How does a binder cover a surface where greasy side chains lie among charged and polar ones? This largely helical site on a Pseudomonas DUF1652 domain-containing protein mixes leucine, methionine and valine with histidine, lysine and arginine, so burying one kind risks stripping water from the other. Our binder is a nanobody.

Target sequence: MDTMSKSELEAVLSNHLPQCAIVCSVNVDSTLSIEVTSPDKHQFTIANVDRRQYCGEAGTSRLVHEILKEMVMSRQSSNLT

Starting nanobody: EVKLVESGGGLVQPGGSLRLSCAASGFTSSKILMGWYRQTPGKQRDLVADILNAESTRYGDSVKGRFTISRDNTKNTVYLQMNSLKPEDTAVYYCAAFDFGGGFYDYWGQGTQVTVSS

Predicted complex (target, then binder):
Amino acid sequence: MDTMSKSELEAVLSNHLPQCAIVCSVNVDSTLSIEVTSPDKHQFTIANVDRRQYCGEAGTSRLVHEILKEMVMSRQSSNLT
Amino acid sequence: EVKLVESGGGLVQPGGSLRLSCAASGFTSSKILMGWYRQTPGKQRDLVADILNAESTRYGDSVKGRFTISRDNTKNTVYLQMNSLKPEDTAVYYCAAFDFGGGFYDYWGQGTQVTVSS
Repeated sequence: MDTMSKSELEAVLSNHLPQCAIVCSVNVDSTLSIEVTSPDKHQFTIANVDRRQYCGEAGTSRLVHEILKEMVMSRQSSNLT
Repeated sequence: EVKLVESGGGLVQPGGSLRLSCAASGFTSSKILMGWYRQTPGKQRDLVADILNAESTRYGDSVKGRFTISRDNTKNTVYLQMNSLKPEDTAVYYCAAFDFGGGFYDYWGQGTQVTVSS
């Protein structure tokens, strides 16, 4: 299947994460930067995303998994310093 | 009410194996990321492994190839098989569940001690 457009990927990710704001930007090298804002207003960016690695339902699931892992890790790291 | 029940920790010799279990109940959403974290005194909790589904698992670099995470969706239970244990694996292991389909909360177990020592 064809690689999703930036807007299609935003829509798919937003459907999986309806409580988050998802903004994708296309980098000069055609990779994406994905900016995620969680409902507690924590914001982070996943850089240099290669859309070819995240094709299809399985690929989208892996990308959602990466976003969720970053959310959990960022919440834990703020507790120790 | 959400509840995480951990089991399987203990004392084991280097090279040994343990299997941790975490039974989760009380979730009203199917959108749950589950995993295991570990912590030694004075350090942040480190990711050991997490699982979104059978085809999407992630491991910390120091445990790849030795630990395997799995999930039984019919029981909402997560397992961590730990093989070839080393003294540096000694830590308190926490089960964690992140509900991203409901209240957007992370839930944590009480922790189970794993000690690898002769």

Every structure here is computed, so every binding effect is a prediction rather than a measurement. Numbering runs sequentially along each chain, with no antibody scheme. Each mutant is compared with the parent sequence, the best nanobody so far.

## Mutant 1

Problem: Determine whether binding rises after L33V, S56L, G102R and F104Y.

Solution: No, predicted binding falls sharply. In the parent sequence, L33 and S56 meet target H65, while G102 and F104 in CDR3 engage target Q19. The mutant cannot be placed reliably, so the cause stays open.

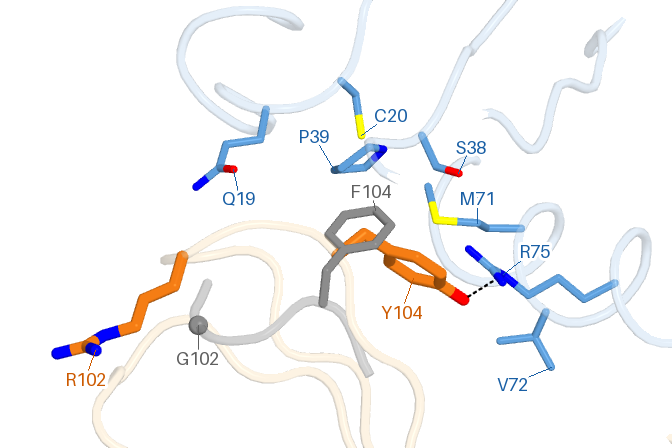
F104Y and G102R near target Q19, P39 and M71, with old side chains gray, new ones orange and target residues blue. Here and below, any dashes link polar atoms that lie close in one sampled model; the text follows the consensus of the predictions, so the two can differ.

## Mutant 2

Problem: Are D50Y and S56L likely to make the binder stickier?

Solution: No, likely far less sticky. Both original CDR2 residues hydrogen-bond to target H65. No dependable structure emerges, but bulkier, less polar side chains may suit that histidine poorly.

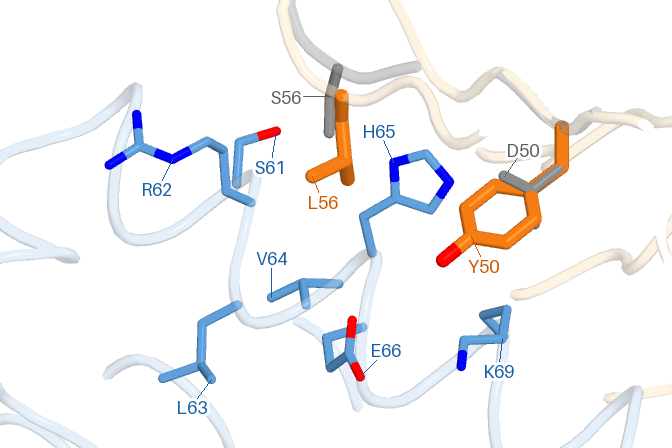
S56L and D50Y, overlaid on the parent pose, near target S61, H65 and K69.

## Mutant 3

Problem: Categorise T57I: affinity-enhancing, affinity-reducing or affinity-neutral.

Solution: Affinity-neutral, as modelled. Either side chain at this CDR2 position only grazes target H65.

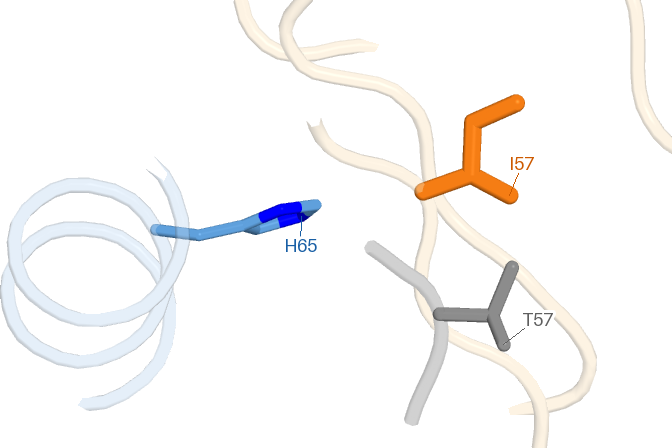
T57I beside target H65.

## Mutant 4

Problem: Determine whether binding rises after L52W and F98V.

Solution: No, predicted binding falls. Binder L52 rests against target H65, and F98 covers target L68, M71 and V72. Tryptophan might crowd, or valine leave a gap, but the mutant's placement is uncertain.

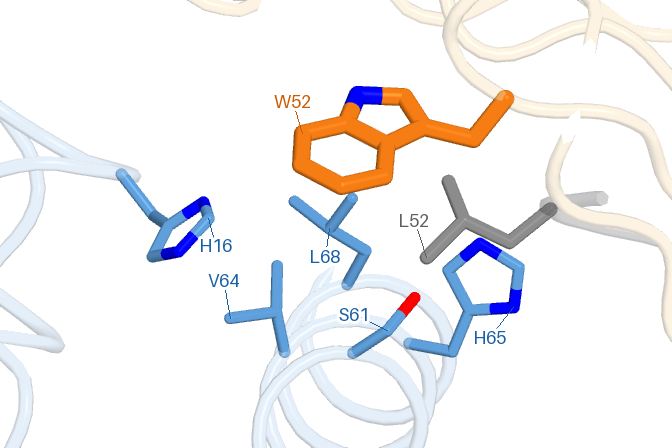
L52W near target S61, H65 and L68.

## Mutant 5

Problem: Are L33W and D50N likely to make the binder stickier?

Solution: No, likely less sticky. L33 in CDR1 lies against target H65 and L68, and binder D50 hydrogen-bonds to that histidine. Added bulk or lost charge could matter, though no trustworthy structure settles it.

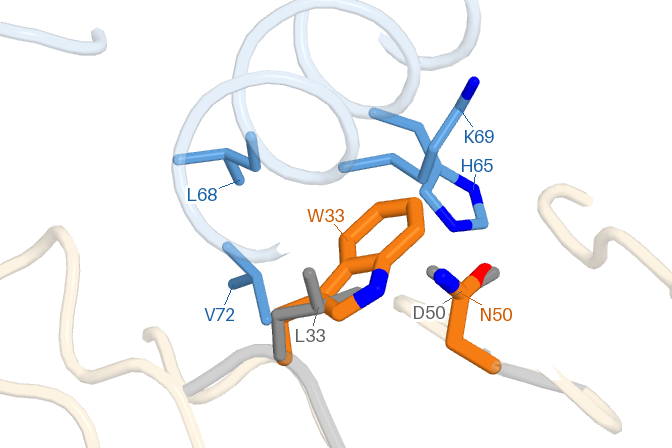
L33W and D50N, overlaid on the parent pose, near target H65, L68 and K69.

## Mutant 6

Problem: Categorise the combined effect of K31R, S56N, T57I and F98L on affinity.

Solution: Predicted to be affinity-enhancing, so this becomes the parent sequence. Where K31 only brushes target H16, the longer arginine hydrogen-bonds to its backbone. N56 gives up serine's hydrogen bonds to target H65 but lies against it and target S61. L98 keeps phenylalanine's hydrophobic partners. The new bond may help, although no replacement earns the credit alone.

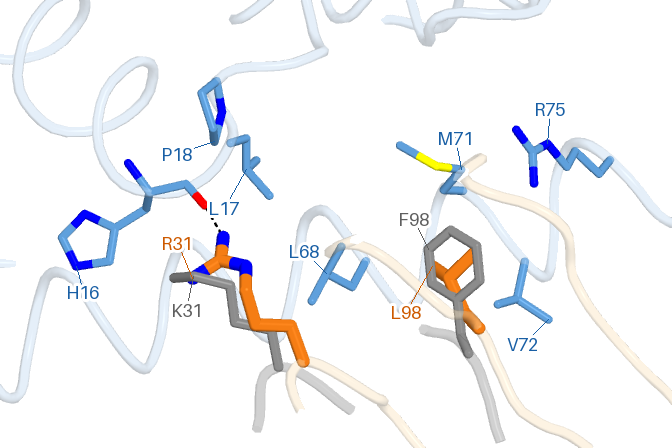
F98L and K31R near target H16, L68, M71 and V72.

## Mutant 7

Problem: Determine whether binding rises after D50E, R58S, F100G and Y105K.

Solution: No, predicted binding stays flat. E50 keeps the bond to target H65 and reaches target K69, while S58 trades a salt bridge with target E66 for a hydrogen bond to that lysine. G100 nearly lets go of target L68, and position 105 remains peripheral. Gains and losses may cancel.

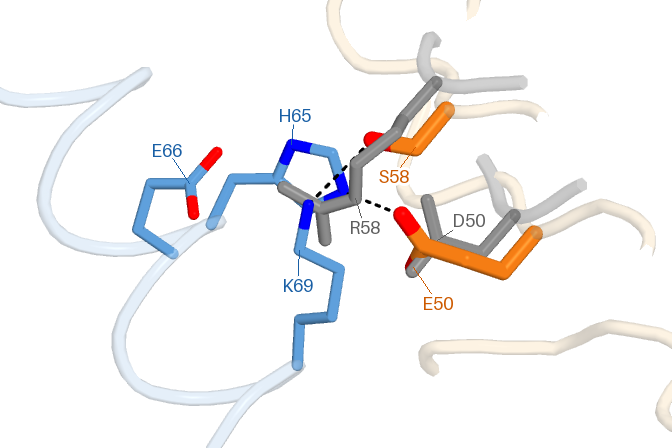
R58S and D50E near target H65, E66 and K69.

## Mutant 8

Problem: Are N56P, R58Q, G102D and Y105F likely to make the binder stickier?

Solution: No, likely far less sticky. Binder N56 and R58 both contact target H65 beforehand. Proline may distort CDR2, and glutamine cannot keep the salt bridge to target E66, but the new arrangement is unresolved.

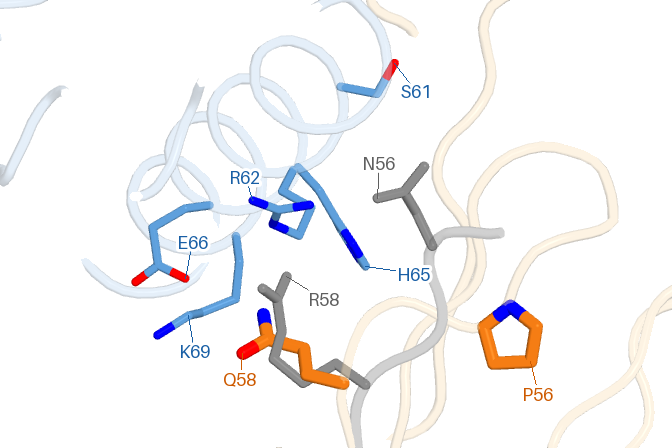
R58Q and N56P, overlaid on the parent pose, near target S61, H65 and E66.

## Mutant 9

Problem: Categorise D106L: affinity-enhancing, affinity-reducing or affinity-neutral.

Solution: Affinity-neutral, by prediction. This CDR3 position exchanges a salt bridge with target R75 for nonpolar contact with target V72 and R75, apparently an even trade.

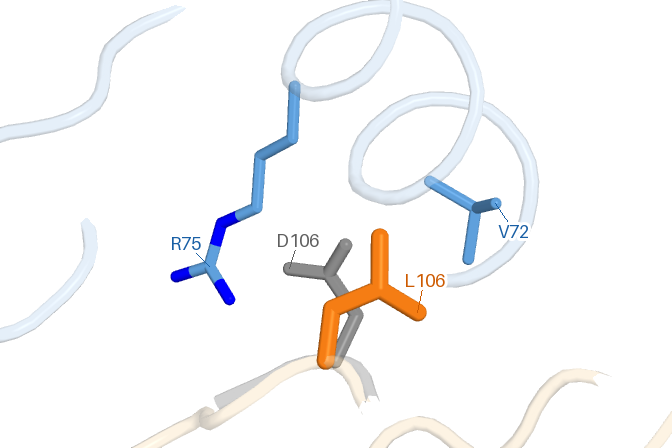
D106L beside target V72 and R75.

## Mutant 10

Problem: Determine whether binding rises after L52S.

Solution: No, computed binding falls. Serine hydrogen-bonds to target H65, where leucine presses against it. Nonpolar cover seems worth more here than the added bond.

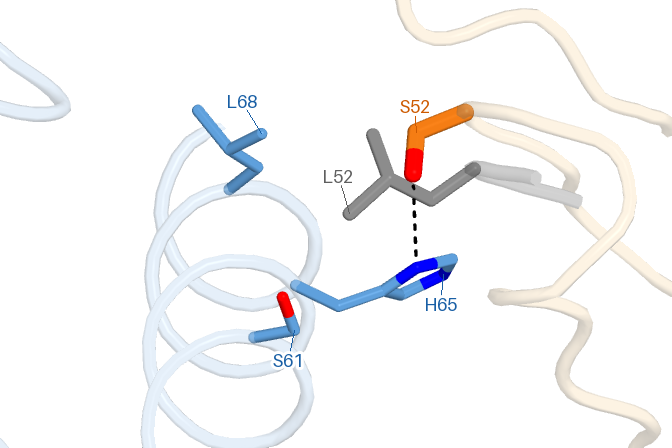
L52S near target S61, H65 and L68.

## Mutant 11

Problem: Is L52N likely to make the binder stickier?

Solution: No, likely less sticky. Asparagine is close to leucine in size, yet only skims target H65 and L68. This again suggests that the position needs hydrophobic character.

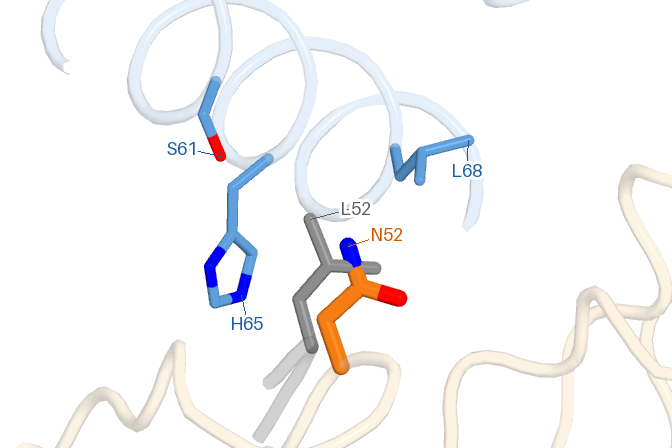
L52N near target S61, H65 and L68.

## Mutant 12

Problem: Categorise the combined effect of R58S and G103T on affinity.

Solution: Affinity-enhancing in the model, and both join the parent sequence. S58 loses the salt bridge to target E66 but hydrogen-bonds to target K69, perhaps also relieving repulsion between positive charges. T103 makes no lasting contact, though it could stiffen CDR3. R58S also appears in neutral mutant 7, so its own share is unclear.

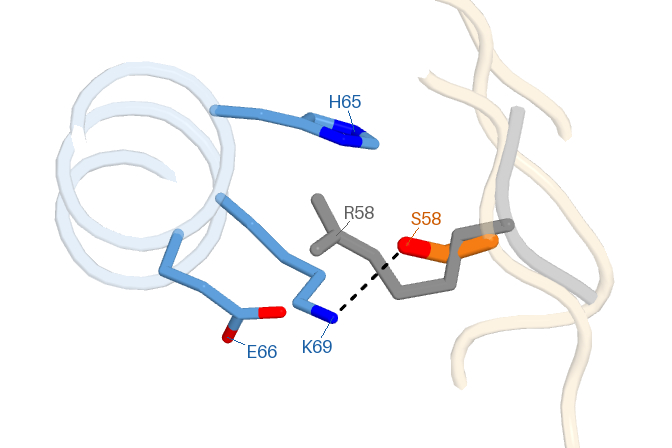
R58S near target H65, E66 and K69.

## Mutant 13

Problem: Determine whether binding rises after R31F and N56Y.

Solution: No, predicted binding falls. F31 cannot donate arginine's hydrogen bond to the backbone of target H16. Y56 adds contact with target R62, but the lost bond may outweigh that.

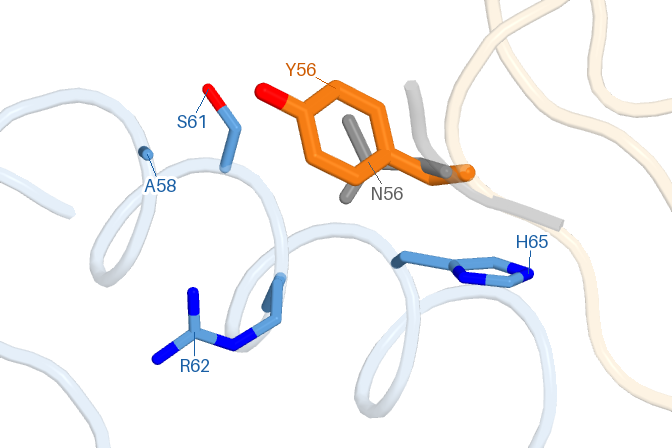
N56Y near target S61, R62 and H65.

## Mutant 14

Problem: Are R31M and L98F likely to make the binder stickier?

Solution: No, likely far less sticky. M31 loses the bond to target H16, and F98 keeps only V72 of the target's L68, M71 and V72 patch. Framework contacts change too, suggesting that the binder shifts. Either replacement could be responsible.

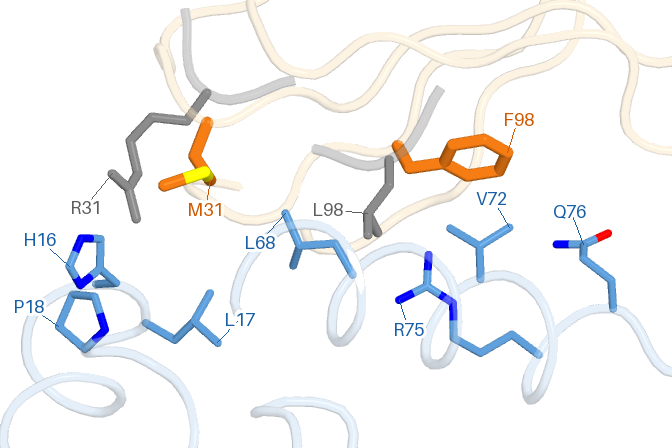
L98F and R31M near target H16, L68 and V72.

## Mutant 15

Problem: Categorise F104L: affinity-enhancing, affinity-reducing or affinity-neutral.

Solution: Predicted to be affinity-neutral. Leucine loses target C20 but retains target Q19, P39 and M71, along with the backbone hydrogen bond to target R75. The aromatic ring appears dispensable.

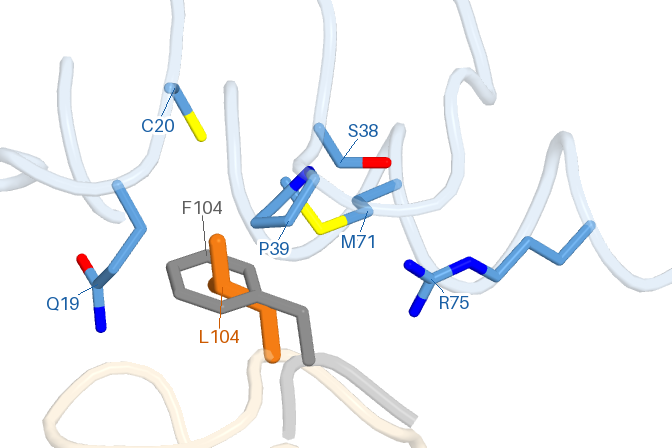
F104L near target Q19, C20, P39 and M71.

## Mutant 16

Problem: Determine whether binding rises after L52V, L98N, Y105F and D106N.

Solution: No, modelled binding falls. V52 still meets target H65, F105 gains target D40, and N106 swaps its salt bridge for a hydrogen bond to the backbone of target V72. Polar N98 hardly engages the hydrophobic patch, a plausible but unisolated cause.

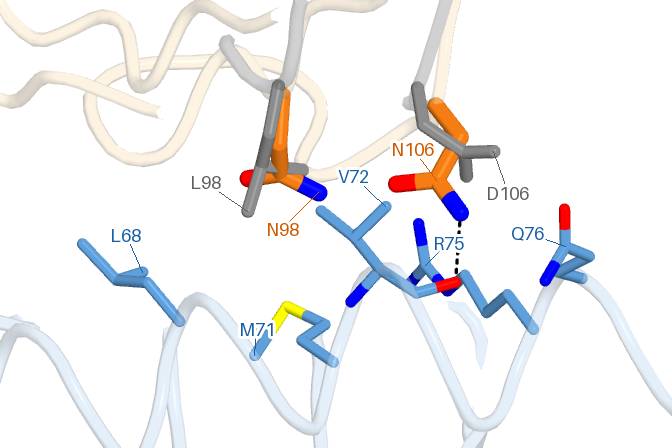
L98N and D106N near target L68, M71, V72 and R75.

## Mutant 17

Problem: Are G102D and D106L likely to make the binder stickier?

Solution: Yes, likely stickier, and both enter the parent sequence. L106 gives up the salt bridge to lie against target V72 and R75. Position 102 still only brushes target Q19, but the backbone of binder G101 now bonds to that glutamine. Since D106L alone is neutral in mutant 9, the gain may depend on G102D or the newer parent sequence.

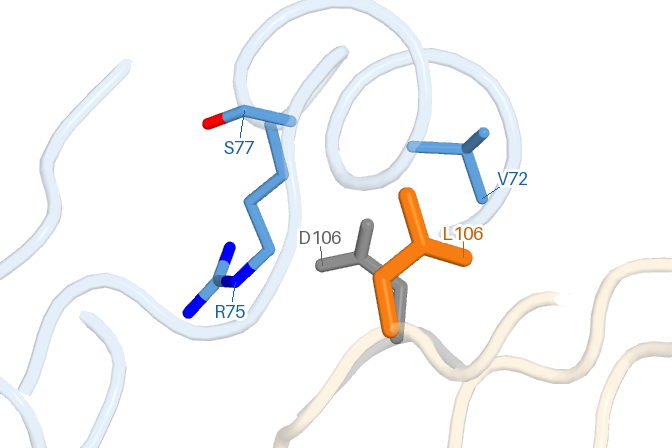
D106L near target V72, R75 and S77.

## Mutant 18

Problem: Categorise the combined effect of R31K, N56Q, I57T and D102R on affinity.

Solution: Affinity-reducing, as computed. Q56 gains a hydrogen bond to the backbone of target S61, while positions 57 and 102 stay marginal. K31 keeps the positive charge but loses the bond to target H16, hinting that charge alone cannot substitute for arginine.

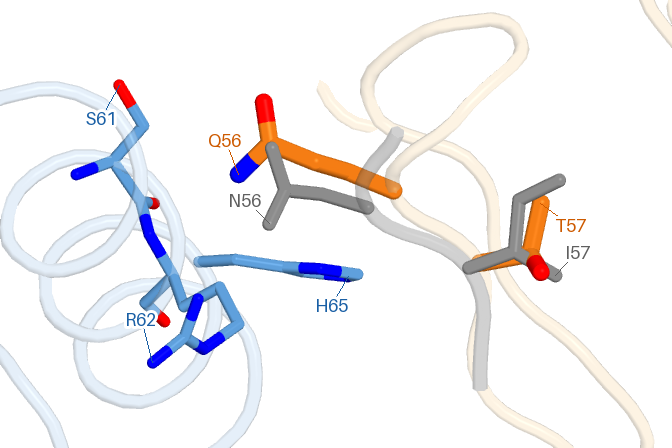
N56Q and I57T near target S61, R62 and H65.

## Mutant 19

Problem: Determine whether binding rises after F104P.

Solution: Yes, predicted binding rises, and the replacement is kept. Proline holds target C20 and M71 but gives up target Q19, S38, P39 and the backbone bond to target R75. Elsewhere, binder R45 gains contact with target Q76. The smaller local footprint does not explain the gain; perhaps proline's ring holds CDR3 in a favorable shape.

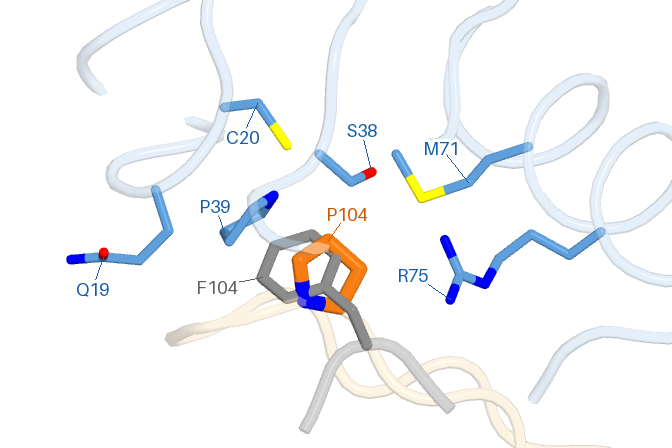
F104P near target Q19, C20, P39 and M71.

## What the target wants

Mutant 19 is the best design, predicted to bind far better than the start. It carries K31R, S56N, T57I, R58S, F98L, G102D, G103T, F104P and D106L.

Final sequence: EVKLVESGGGLVQPGGSLRLSCAASGFTSSRILMGWYRQTPGKQRDLVADILNAENISYGDSVKGRFTISRDNTKNTVYLQMNSLKPEDTAVYYCAALDFGDTPYLYWGQGTQVTVSS

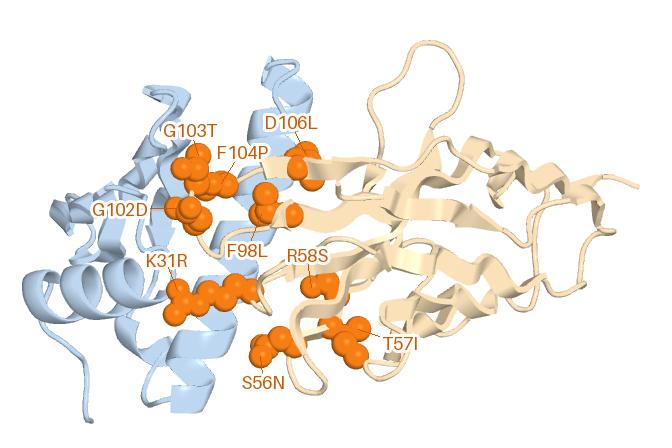
The final complex, with target pale blue, binder pale orange and changed side chains as orange spheres.

The predictions favor a hydrophobic centre, with binder L33, Y37, L98, F100 and L106 covering target L68, M71 and V72. At position 104, beside target C20 and M71, they prefer proline to phenylalanine, while leucine makes little difference. At position 52, against target H65, they favor leucine.

Around that centre, the favored design supplies hydrogen bonds: R31 to the backbone of target N15 and H16, D50 to target H65, N56 to target S61 and S58 to target K69. These preferences rest on combined replacements and are less certain.

The predictions argue most directly against serine or asparagine at 52. More tentatively, they discourage losing arginine at 31, making 98 polar, and crowding target H65 with large aromatics at binder positions 33, 50, 52 or 56.